# Interface substitutions in an antibody Fv modelled against a diguanylate cyclase

The target was a diguanylate cyclase, possibly a single domain of it, from an unclassified Pseudoalteromonas. Its site comprised helical surfaces and an adjoining loop that led into a strand. All structures and binding changes described here were computational predictions rather than observations.

Target sequence: MLMLDVDHFKSVNDRAGHAIGDKVLIAIASTLNNCVRETDSVCRLGGEEFAVILPNIDKDGAEVTAEKIRTAIERTDIPEYTDIYGQVTTSIGIAKAEENETIDTVLTNADKALYLAKESGRNKSVLFIPQDS

Starting Fv: VH: EVQLQESGPSLVKPSQTLSLTCSVTGDSISFGDWSWIRKFPGNKLEYMGYISDSGSTTYHPSLKSRISITRDTSKNQYYLQLNSVTTEDTATYYCARMNLDYWGQGTSVTVSS VL: DIVLTQSPATLSVTPGDSVSLSCRASQSISQYLHWYQQKSHESPRLLIKYATTLVSGIPSRFSGSGSGTDFTLSINSVETEDFGMYFCQQSRLLPWTFGGGTKLEIK

Predicted complex (target, then binder):
Amino acid sequence: MLMLDVDHFKSVNDRAGHAIGDKVLIAIASTLNNCVRETDSVCRLGGEEFAVILPNIDKDGAEVTAEKIRTAIERTDIPEYTDIYGQVTTSIGIAKAEENETIDTVLTNADKALYLAKESGRNKSVLFIPQDS
Amino acid sequence: EVQLQESGPSLVKPSQTLSLTCSVTGDSISFGDWSWIRKFPGNKLEYMGYISDSGSTTYHPSLKSRISITRDTSKNQYYLQLNSVTTEDTATYYCARMNLDYWGQGTSVTVSS
Amino acid sequence: DIVLTQSPATLSVTPGDSVSLSCRASQSISQYLHWYQQKSHESPRLLIKYATTLVSGIPSRFSGSGSGTDFTLSINSVETEDFGMYFCQQSRLLPWTFGGGTKLEIK
Repeated sequence: MLMLDVDHFKSVNDRAGHAIGDKVLIAIASTLNNCVRETDSVCRLGGEEFAVILPNIDKDGAEVTAEKIRTAIERTDIPEYTDIYGQVTTSIGIAKAEENETIDTVLTNADKALYLAKESGRNKSVLFIPQDS
Repeated sequence: EVQLQESGPSLVKPSQTLSLTCSVTGDSISFGDWSWIRKFPGNKLEYMGYISDSGSTTYHPSLKSRISITRDTSKNQYYLQLNSVTTEDTATYYCARMNLDYWGQGTSVTVSS
Repeated sequence: DIVLTQSPATLSVTPGDSVSLSCRASQSISQYLHWYQQKSHESPRLLIKYATTLVSGIPSRFSGSGSGTDFTLSINSVETEDFGMYFCQQSRLLPWTFGGGTKLEIK
């Protein structure tokens, strides 16, 4: 599972207004759908947050997919925004469901990894690594 | 075009506080994250920390007890304060946008009696 | 802390030569490695971001390669303006760290 957040999206709205901010989100959603397989699912969780469900993938494959998505979003041109203010980027948290883990646990782990991606400089993907217990 | 310019004293006495200003033009500091970096004699670079677009800060662990990064969005400036300096804090100090694509020209600071 | 080791410390070449500068990380940093040039009395200039992406406005003779722990900055046909210091920097984990640098100098 990937959880994505658009970096500095409040600044997008503050600079360019809500209408252009919506166009940015539409362009990002389109880019996400183009980066995934037919068996994958893209969900908008609200605001500037997205989730991608990757069935039948290992941790290495999930990291490759996350980096593909991150790069594709940075290369996405939104003429009313990117020509004026520069490229939009995303931060991505990655978590894999382990045996006997609930969907709620996987979501929480992906969200923790997303927080680390933002805190450590944004525009990156982070794989959740469980702390030793 | 984004431009950054450091300003402040070039000489500070040991145990005092080093205070530097970064003046930013060409973009608002409310949009993005803004960093301080220093280069010691001998070409060693150290990332000191940053202030985010929300005003939250993150600091190098070795400096956390004596560093402060603040901002004034109305002046489009952000600031470095380093307390209790020693001669080991002698360096060239740079401000930069967090992705390190735009840097100021640097200001040389000597800590000496 | 992630230690970045650059080699060689100094590289003496003639304009027109092609060179490679090495950066090795103490642990995997994926592609979160960036290259900077610093000439005398100037601030650092970002050349390559994310190991391989050439920054807009940087001459195409510069290129980056590698992932994980071993990274290379290559300069195809060095020009006189390329002499100076080169630093690698990782953004995988806080604190962000820089390599010790490689000095590129004229033979």

Numbering is sequential along each chain; binder residues are prefixed VH or VL, and unprefixed residues belong to the target. Initially, VH faced H8 and the helix bearing S11, D14 and R15, VL faced the helix bearing E67, R70 and E74, and both met the stretch from E119 to S125. Each trial was compared with the parent sequence, the best design up to that point.

## VH D27N/F31W and VL L94I

VH D27N/F31W with VL L94I was predicted to be strongly unfavorable, and no reliable complex emerged. VH D27 had formed a salt bridge with R15, VH F31 had rested against S11, D14 and R15, and VL L94 against S120. Losing the charge while enlarging the neighboring ring may have disrupted recognition of that helix.

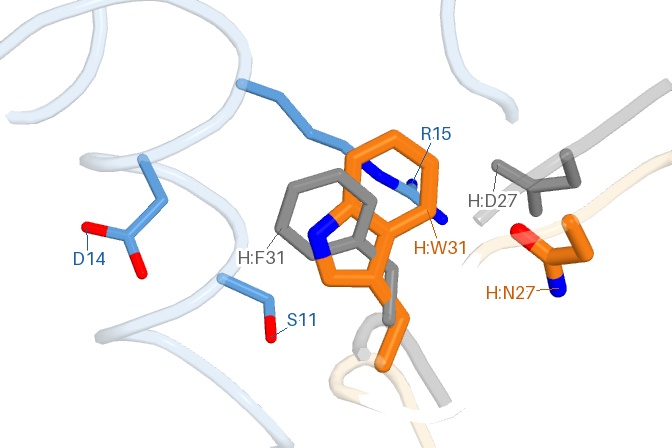
VH F31W and D27N are shown beside S11, D14 and R15, with old side chains gray, new ones orange and target residues blue. Each close-up shows one of several predicted models, with close polar atoms joined by dashes; the text follows the consensus of the predictions, so the two can differ.

## VH Y50H and VL Y32H/K49N

For modelled binding, VH Y50H with VL Y32H/K49N was highly detrimental, leaving the Fv's placement uncertain. VH Y50 had hydrogen-bonded to the E119 backbone, and VL Y32 to E67 and the S125 backbone while lying against K124. The shorter histidines probably could not reach these partners, and asparagine could not replace the salt bridge from framework residue VL K49 to E74.

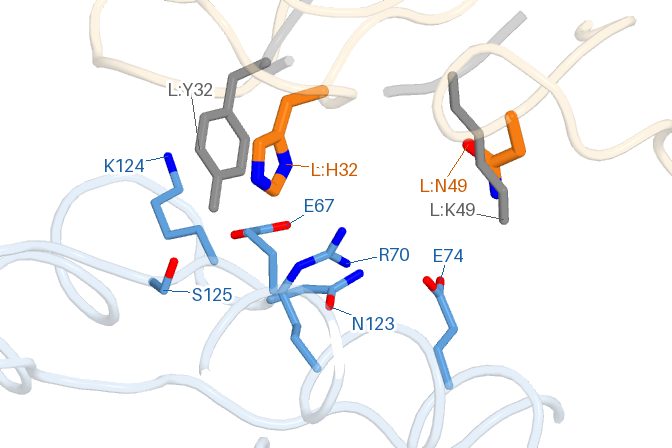
VL Y32H and K49N are shown with E67, R70, E74 and N123 to S125.

## VL Y50V/S91T/L94I

Under VL Y50V/S91T/L94I, predicted affinity fell sharply, with no dependable binding mode. VL Y50 had lain against R70 and hydrogen-bonded to the side chain and backbone of N123, bonds that a valine side chain cannot make. The other substitutions added β-branching where the VL S91 backbone had bonded to K124 and VL L94 had met S120, possibly crowding the site.

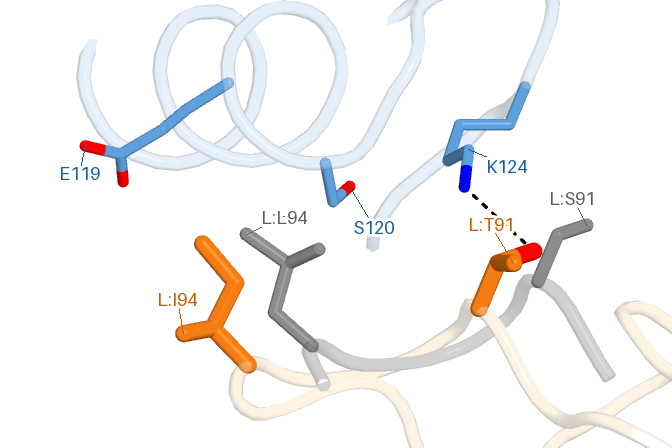
VL S91T and L94I are shown with E119, S120 and K124.

## VH D27P and VL Y50A/R92N

VH D27P with VL Y50A/R92N appeared very damaging to predicted binding, and the Fv shifted position. The proline lost the R15 salt bridge, while the alanine left R70 and N123 and only grazed I84. VL N92 hydrogen-bonded to R15, whereas the arginine had bonded to K124 and S125. Contacts from VH F31 to D14, VL Q31 to E67 and VL K49 to E74 also disappeared, suggesting that too few anchors remained.

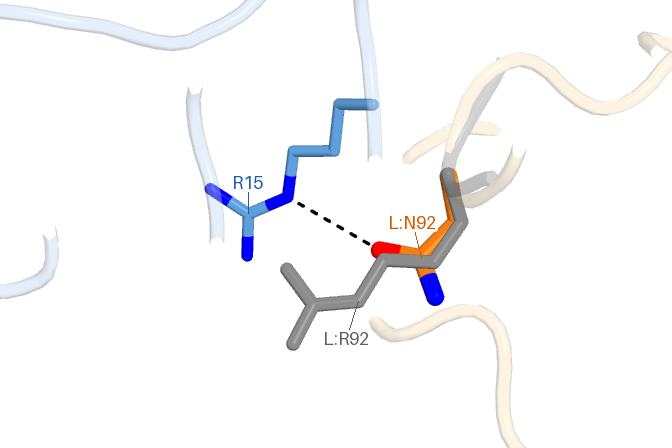
VL R92N is shown near R15, with the old binder laid onto the new pose.

## VH Y50I and VL Y50D

Checked in silico, VH Y50I with VL Y50D looked like a downgrade. The isoleucine lost the E119 backbone bond and found no stable partner. The aspartate exchanged the tyrosine's contacts for a salt bridge with R70, but sat near the like charge of E74. The new ion pair apparently did not offset these costs.

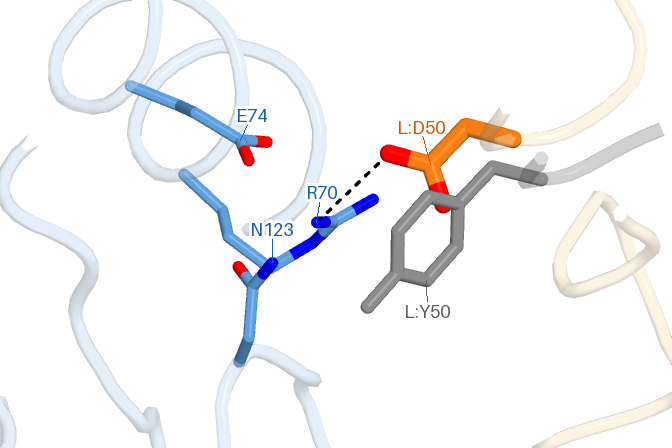
VL Y50D is shown with R70, E74 and N123.

## VH D27G and VL Y32K/S91G

The prediction for VH D27G with VL Y32K/S91G was strongly unfavorable, and the complex was poorly defined. The R15 salt bridge became impossible, and lysine lacked the ring that had fitted against K124 while bonding to E67 and S125. Glycine may also have loosened the VL backbone that bonded to K124.

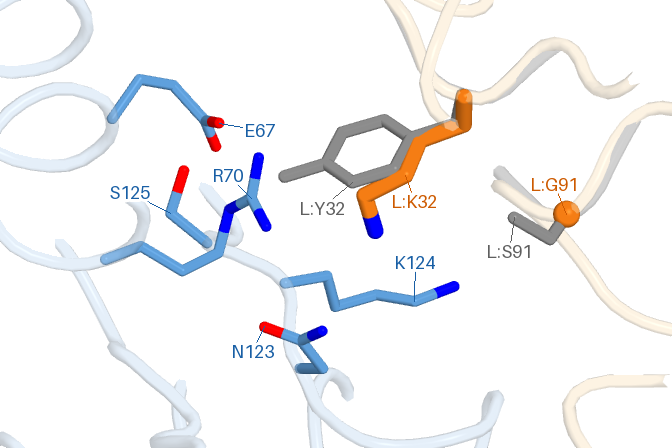
VL Y32K and S91G are shown with E67, R70 and N123 to S125, with the variant laid onto the earlier pose.

## VH F31Y and VL R92S

For predicted binding, VH F31Y with VL R92S was beneficial, and both entered the parent sequence. The tyrosine kept the ring's contacts with S11, D14 and R15, and its hydroxyl may have suited this polar surface. The serine retained the backbone bond to K124 but lost the bond to S125. The contacts alone did not explain the gain.

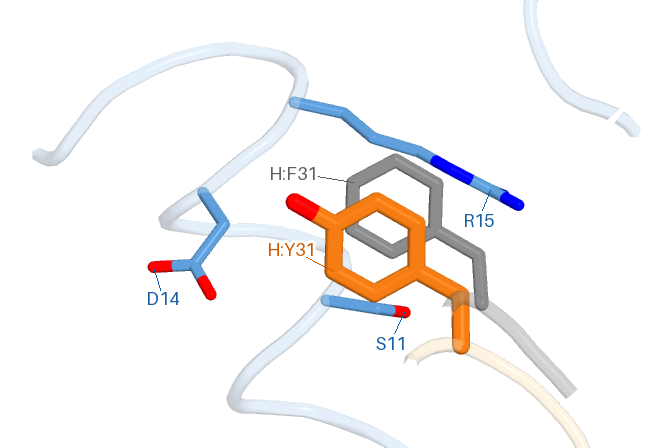
VH F31Y is shown with S11, D14 and R15.

## VH Y31F/Y50F and VL Y32I

Under VH Y31F/Y50F with VL Y32I, computed affinity dropped steeply, and no credible arrangement was found. Phenylalanine at VH 31 had already been accommodated in the starting Fv. The likelier causes were removal of the hydroxyl at VH 50, which had bonded to E119, and of the VL tyrosine linking E67, K124 and S125.

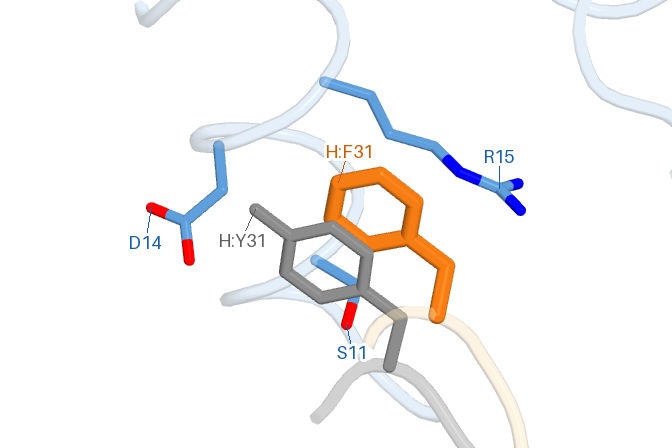
VH Y31F is shown with S11, D14 and R15.

## VH Y31D/D33A

VH Y31D/D33A appeared severely detrimental in the model, which could not settle on a complex. A small carboxylate replaced the ring lying along S11, D14 and R15, and might have been repelled by D14. Alanine meanwhile removed the charge with which VH D33 had paired with R122.

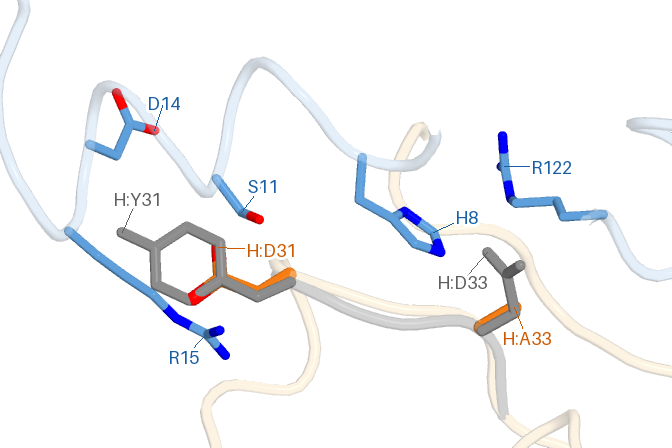
VH Y31D and D33A are shown with H8, S11, D14, R15 and R122, with the variant laid onto the earlier pose.

## VH Y31I and VL Y32F/L94S

In silico, VH Y31I with VL Y32F/L94S looked like a major downgrade, with the docking left unresolved. VL F32 kept a ring but lacked the hydroxyl for bonding to E67 and S125. Isoleucine and serine probably covered less of the R15 helix and S120, respectively.

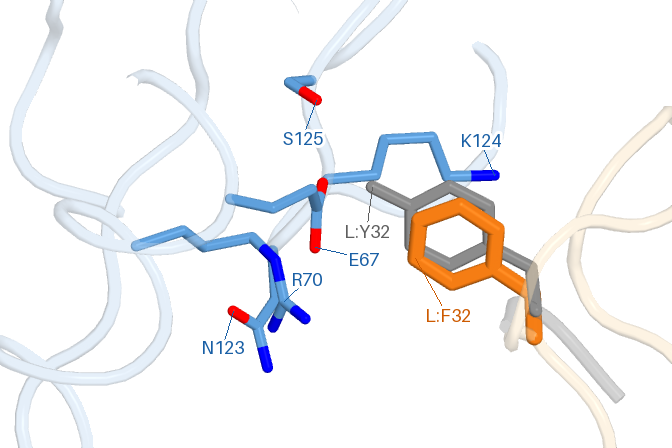
VL Y32F is shown with E67, R70 and N123 to S125.

## VH T58I and VL Y50E/S91A

VH T58I with VL Y50E/S91A had essentially no predicted effect and was not retained. The isoleucine settled against E119, which threonine had only brushed, and VH D33 gained a hydrogen bond to H8. The alanine preserved the K124 bond, as expected of a main-chain contact. The glutamate traded the tyrosine's contacts for a salt bridge with R70, close to the like-charged E74. Gains and losses may have cancelled.

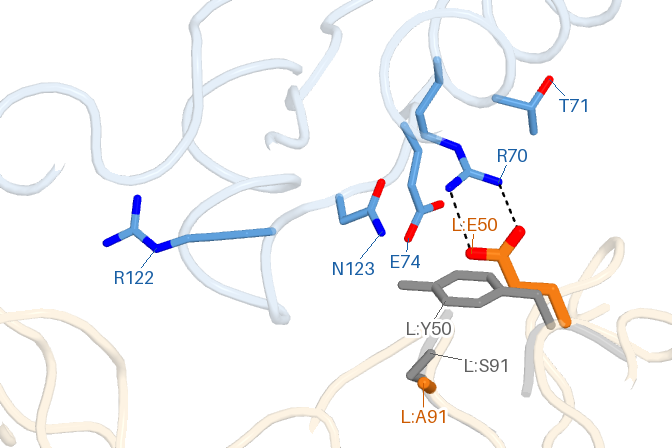
VL Y50E and S91A are shown with R70, T71, E74, R122 and N123.

## VH D53Y/T58N

For modelled binding, VH D53Y/T58N was detrimental. In this parent sequence, VH D53 had touched and hydrogen-bonded to H8 and formed a salt bridge with R122. Tyrosine leaned against both but made neither polar interaction. This probably explained the decline, since VH 58 remained only marginally in contact with E119.

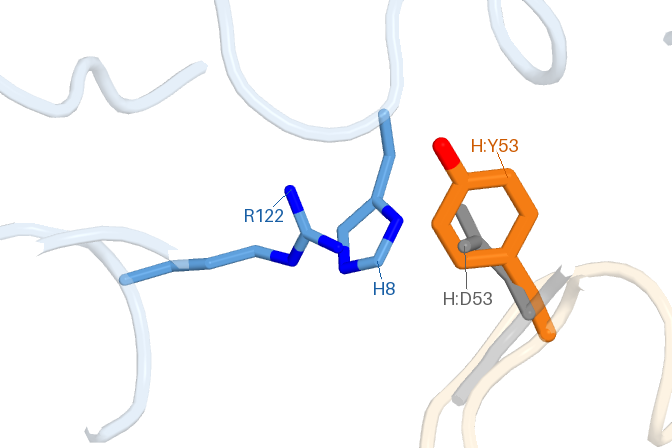
VH D53Y is shown with H8 and R122.

## VH Y31T and VL L94R

Under VH Y31T with VL L94R, predicted affinity went down markedly, and no trustworthy structure resulted. Threonine was probably too small to span S11, D14 and R15, while arginine introduced a long, charged group where leucine had nestled against S120.

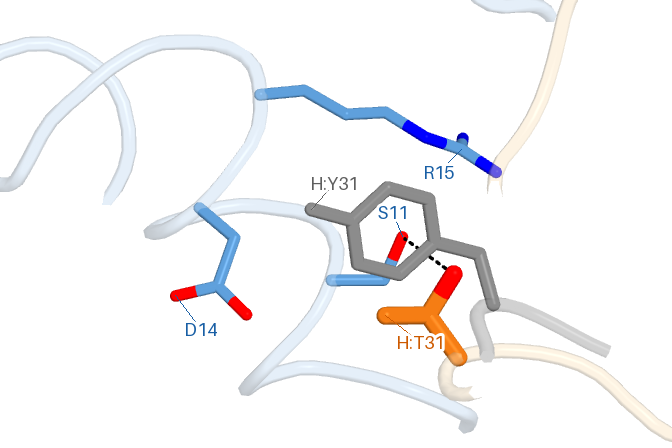
VH Y31T is shown with S11, D14 and R15.

## VH Y50N/D53S

VH Y50N/D53S appeared highly detrimental to computed binding, leaving the Fv's orientation in doubt. Both replacements were polar, but asparagine probably fell short of the E119 backbone, and serine lacked the carboxylate that had engaged H8 and R122.

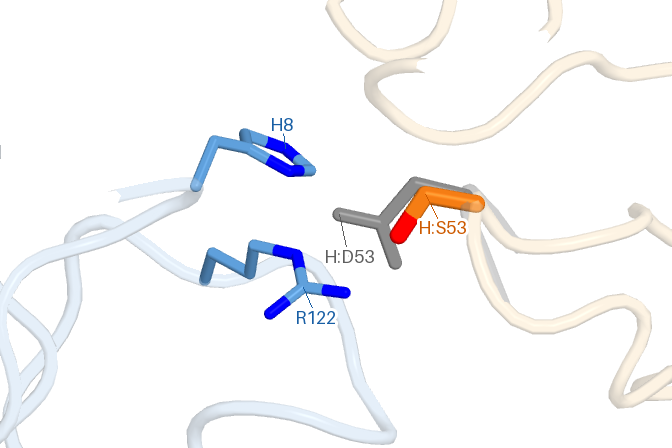
VH D53S is shown with H8 and R122, with the variant laid onto the earlier pose.

## VH D33I and VL S91D/S92Y

Tested computationally, VH D33I with VL S91D/S92Y looked like a substantial downgrade and gave no convincing complex. Isoleucine could not form the R122 salt bridge. Both VL serines had bonded to K124 through their backbones, which larger side chains may have displaced.

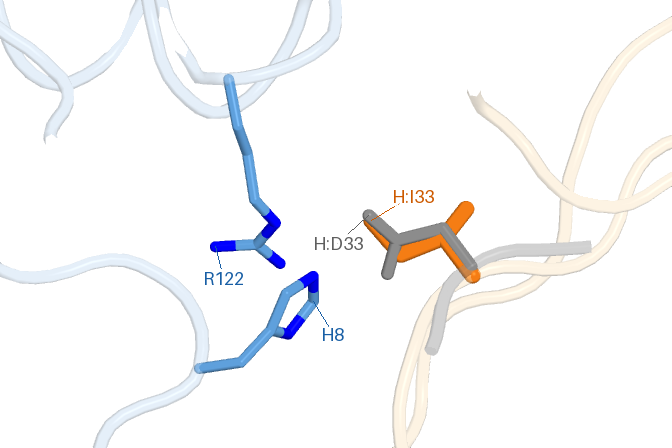
VH D33I is shown with H8 and R122, with the variant laid onto the earlier pose.

## VH G32D and VL L94M

VH G32D with VL L94M was predicted to be favorable, and both joined the parent sequence. The aspartate, like the glycine, only skimmed H8, and methionine took over leucine's contact with S120. VL Y50 lost its bond to the N123 backbone. Flexible methionine may have fitted better, but the contacts offered no clear explanation.

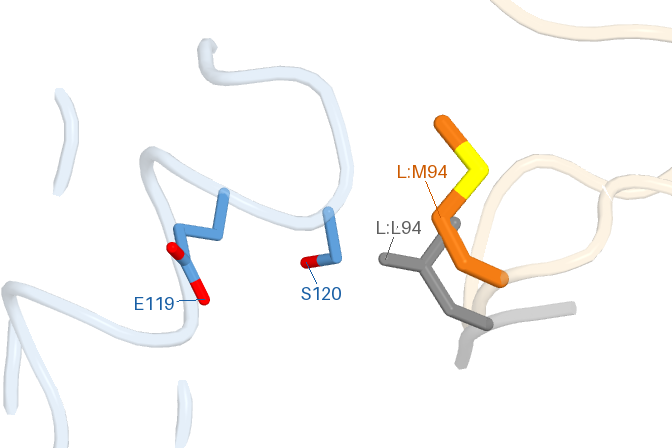
VL L94M is shown with E119 and S120.

## VL S30K/Q31I/Y50E

For predicted binding, VL S30K/Q31I/Y50E was beneficial, and all three were retained. Where serine had made no lasting contact, lysine formed a salt bridge with E63 and a hydrogen bond to the S125 backbone. Isoleucine gave up glutamine's bond to E67 and lightly touched E67 and R70. Glutamate exchanged the remaining N123 bond for a salt bridge with R70, again near E74, and VL S92 lost its K124 bond. The new ion pairs plausibly outweighed these losses, although no substitution was isolated.

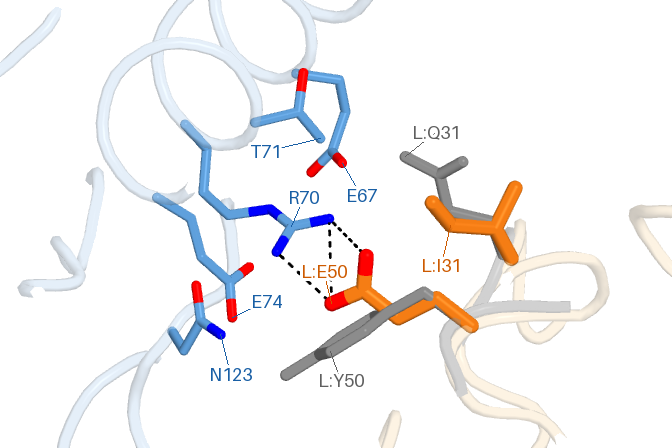
VL Y50E and Q31I are shown with E67, R70, T71, E74 and N123.

## The resulting Fv

The best design carried VH F31Y/G32D and VL S30K/Q31I/Y50E/R92S/L94M. It was predicted to bind far better than the starting Fv, with a confidently modelled interface.

Final Fv: VH: EVQLQESGPSLVKPSQTLSLTCSVTGDSISYDDWSWIRKFPGNKLEYMGYISDSGSTTYHPSLKSRISITRDTSKNQYYLQLNSVTTEDTATYYCARMNLDYWGQGTSVTVSS VL: DIVLTQSPATLSVTPGDSVSLSCRASQSIKIYLHWYQQKSHESPRLLIKEATTLVSGIPSRFSGSGSGTDFTLSINSVETEDFGMYFCQQSSLMPWTFGGGTKLEIK

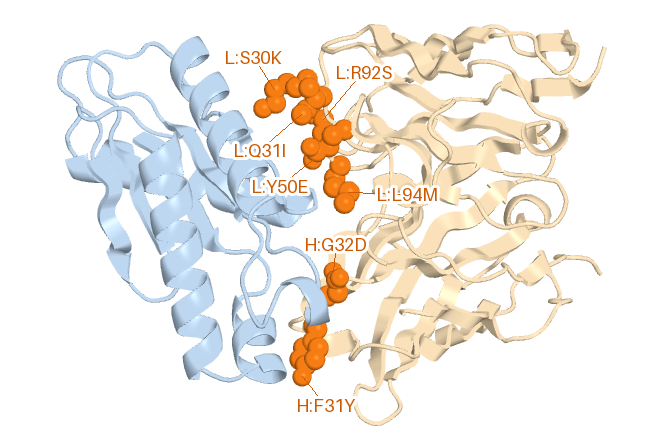
The final complex is shown with the target pale blue, the binder pale orange and side chains that differ from the start as orange spheres.

## Preferences of the target

Because substitutions were always combined, preferences at individual positions remained inferences. The predictions favored complementary charges: aspartate at VH 27 for R15, at VH 33 for R122 and at VH 53 for H8 and R122, with lysine at VL 30 for E63 and at VL 49 for E74. Glutamate at VL 50 paired with R70 and was accommodated despite the nearby E74.

They also favored tyrosines at VH 50 and VL 32, whose reach allowed hydrogen bonds to the target backbone, and tyrosine or phenylalanine at VH 31 against the R15 helix. Methionine or leucine at VL 94 suited S120, alongside the unchanged VL W96, which contacted S120 and G121. Serine or alanine at VL 91 preserved the backbone bond to K124.

The predictions argued against removing the charges at VH 27, 33 and 53 or VL 49, replacing the tyrosine at VH 50 or VL 32, losing the ring at VH 31, and enlarging VL 91.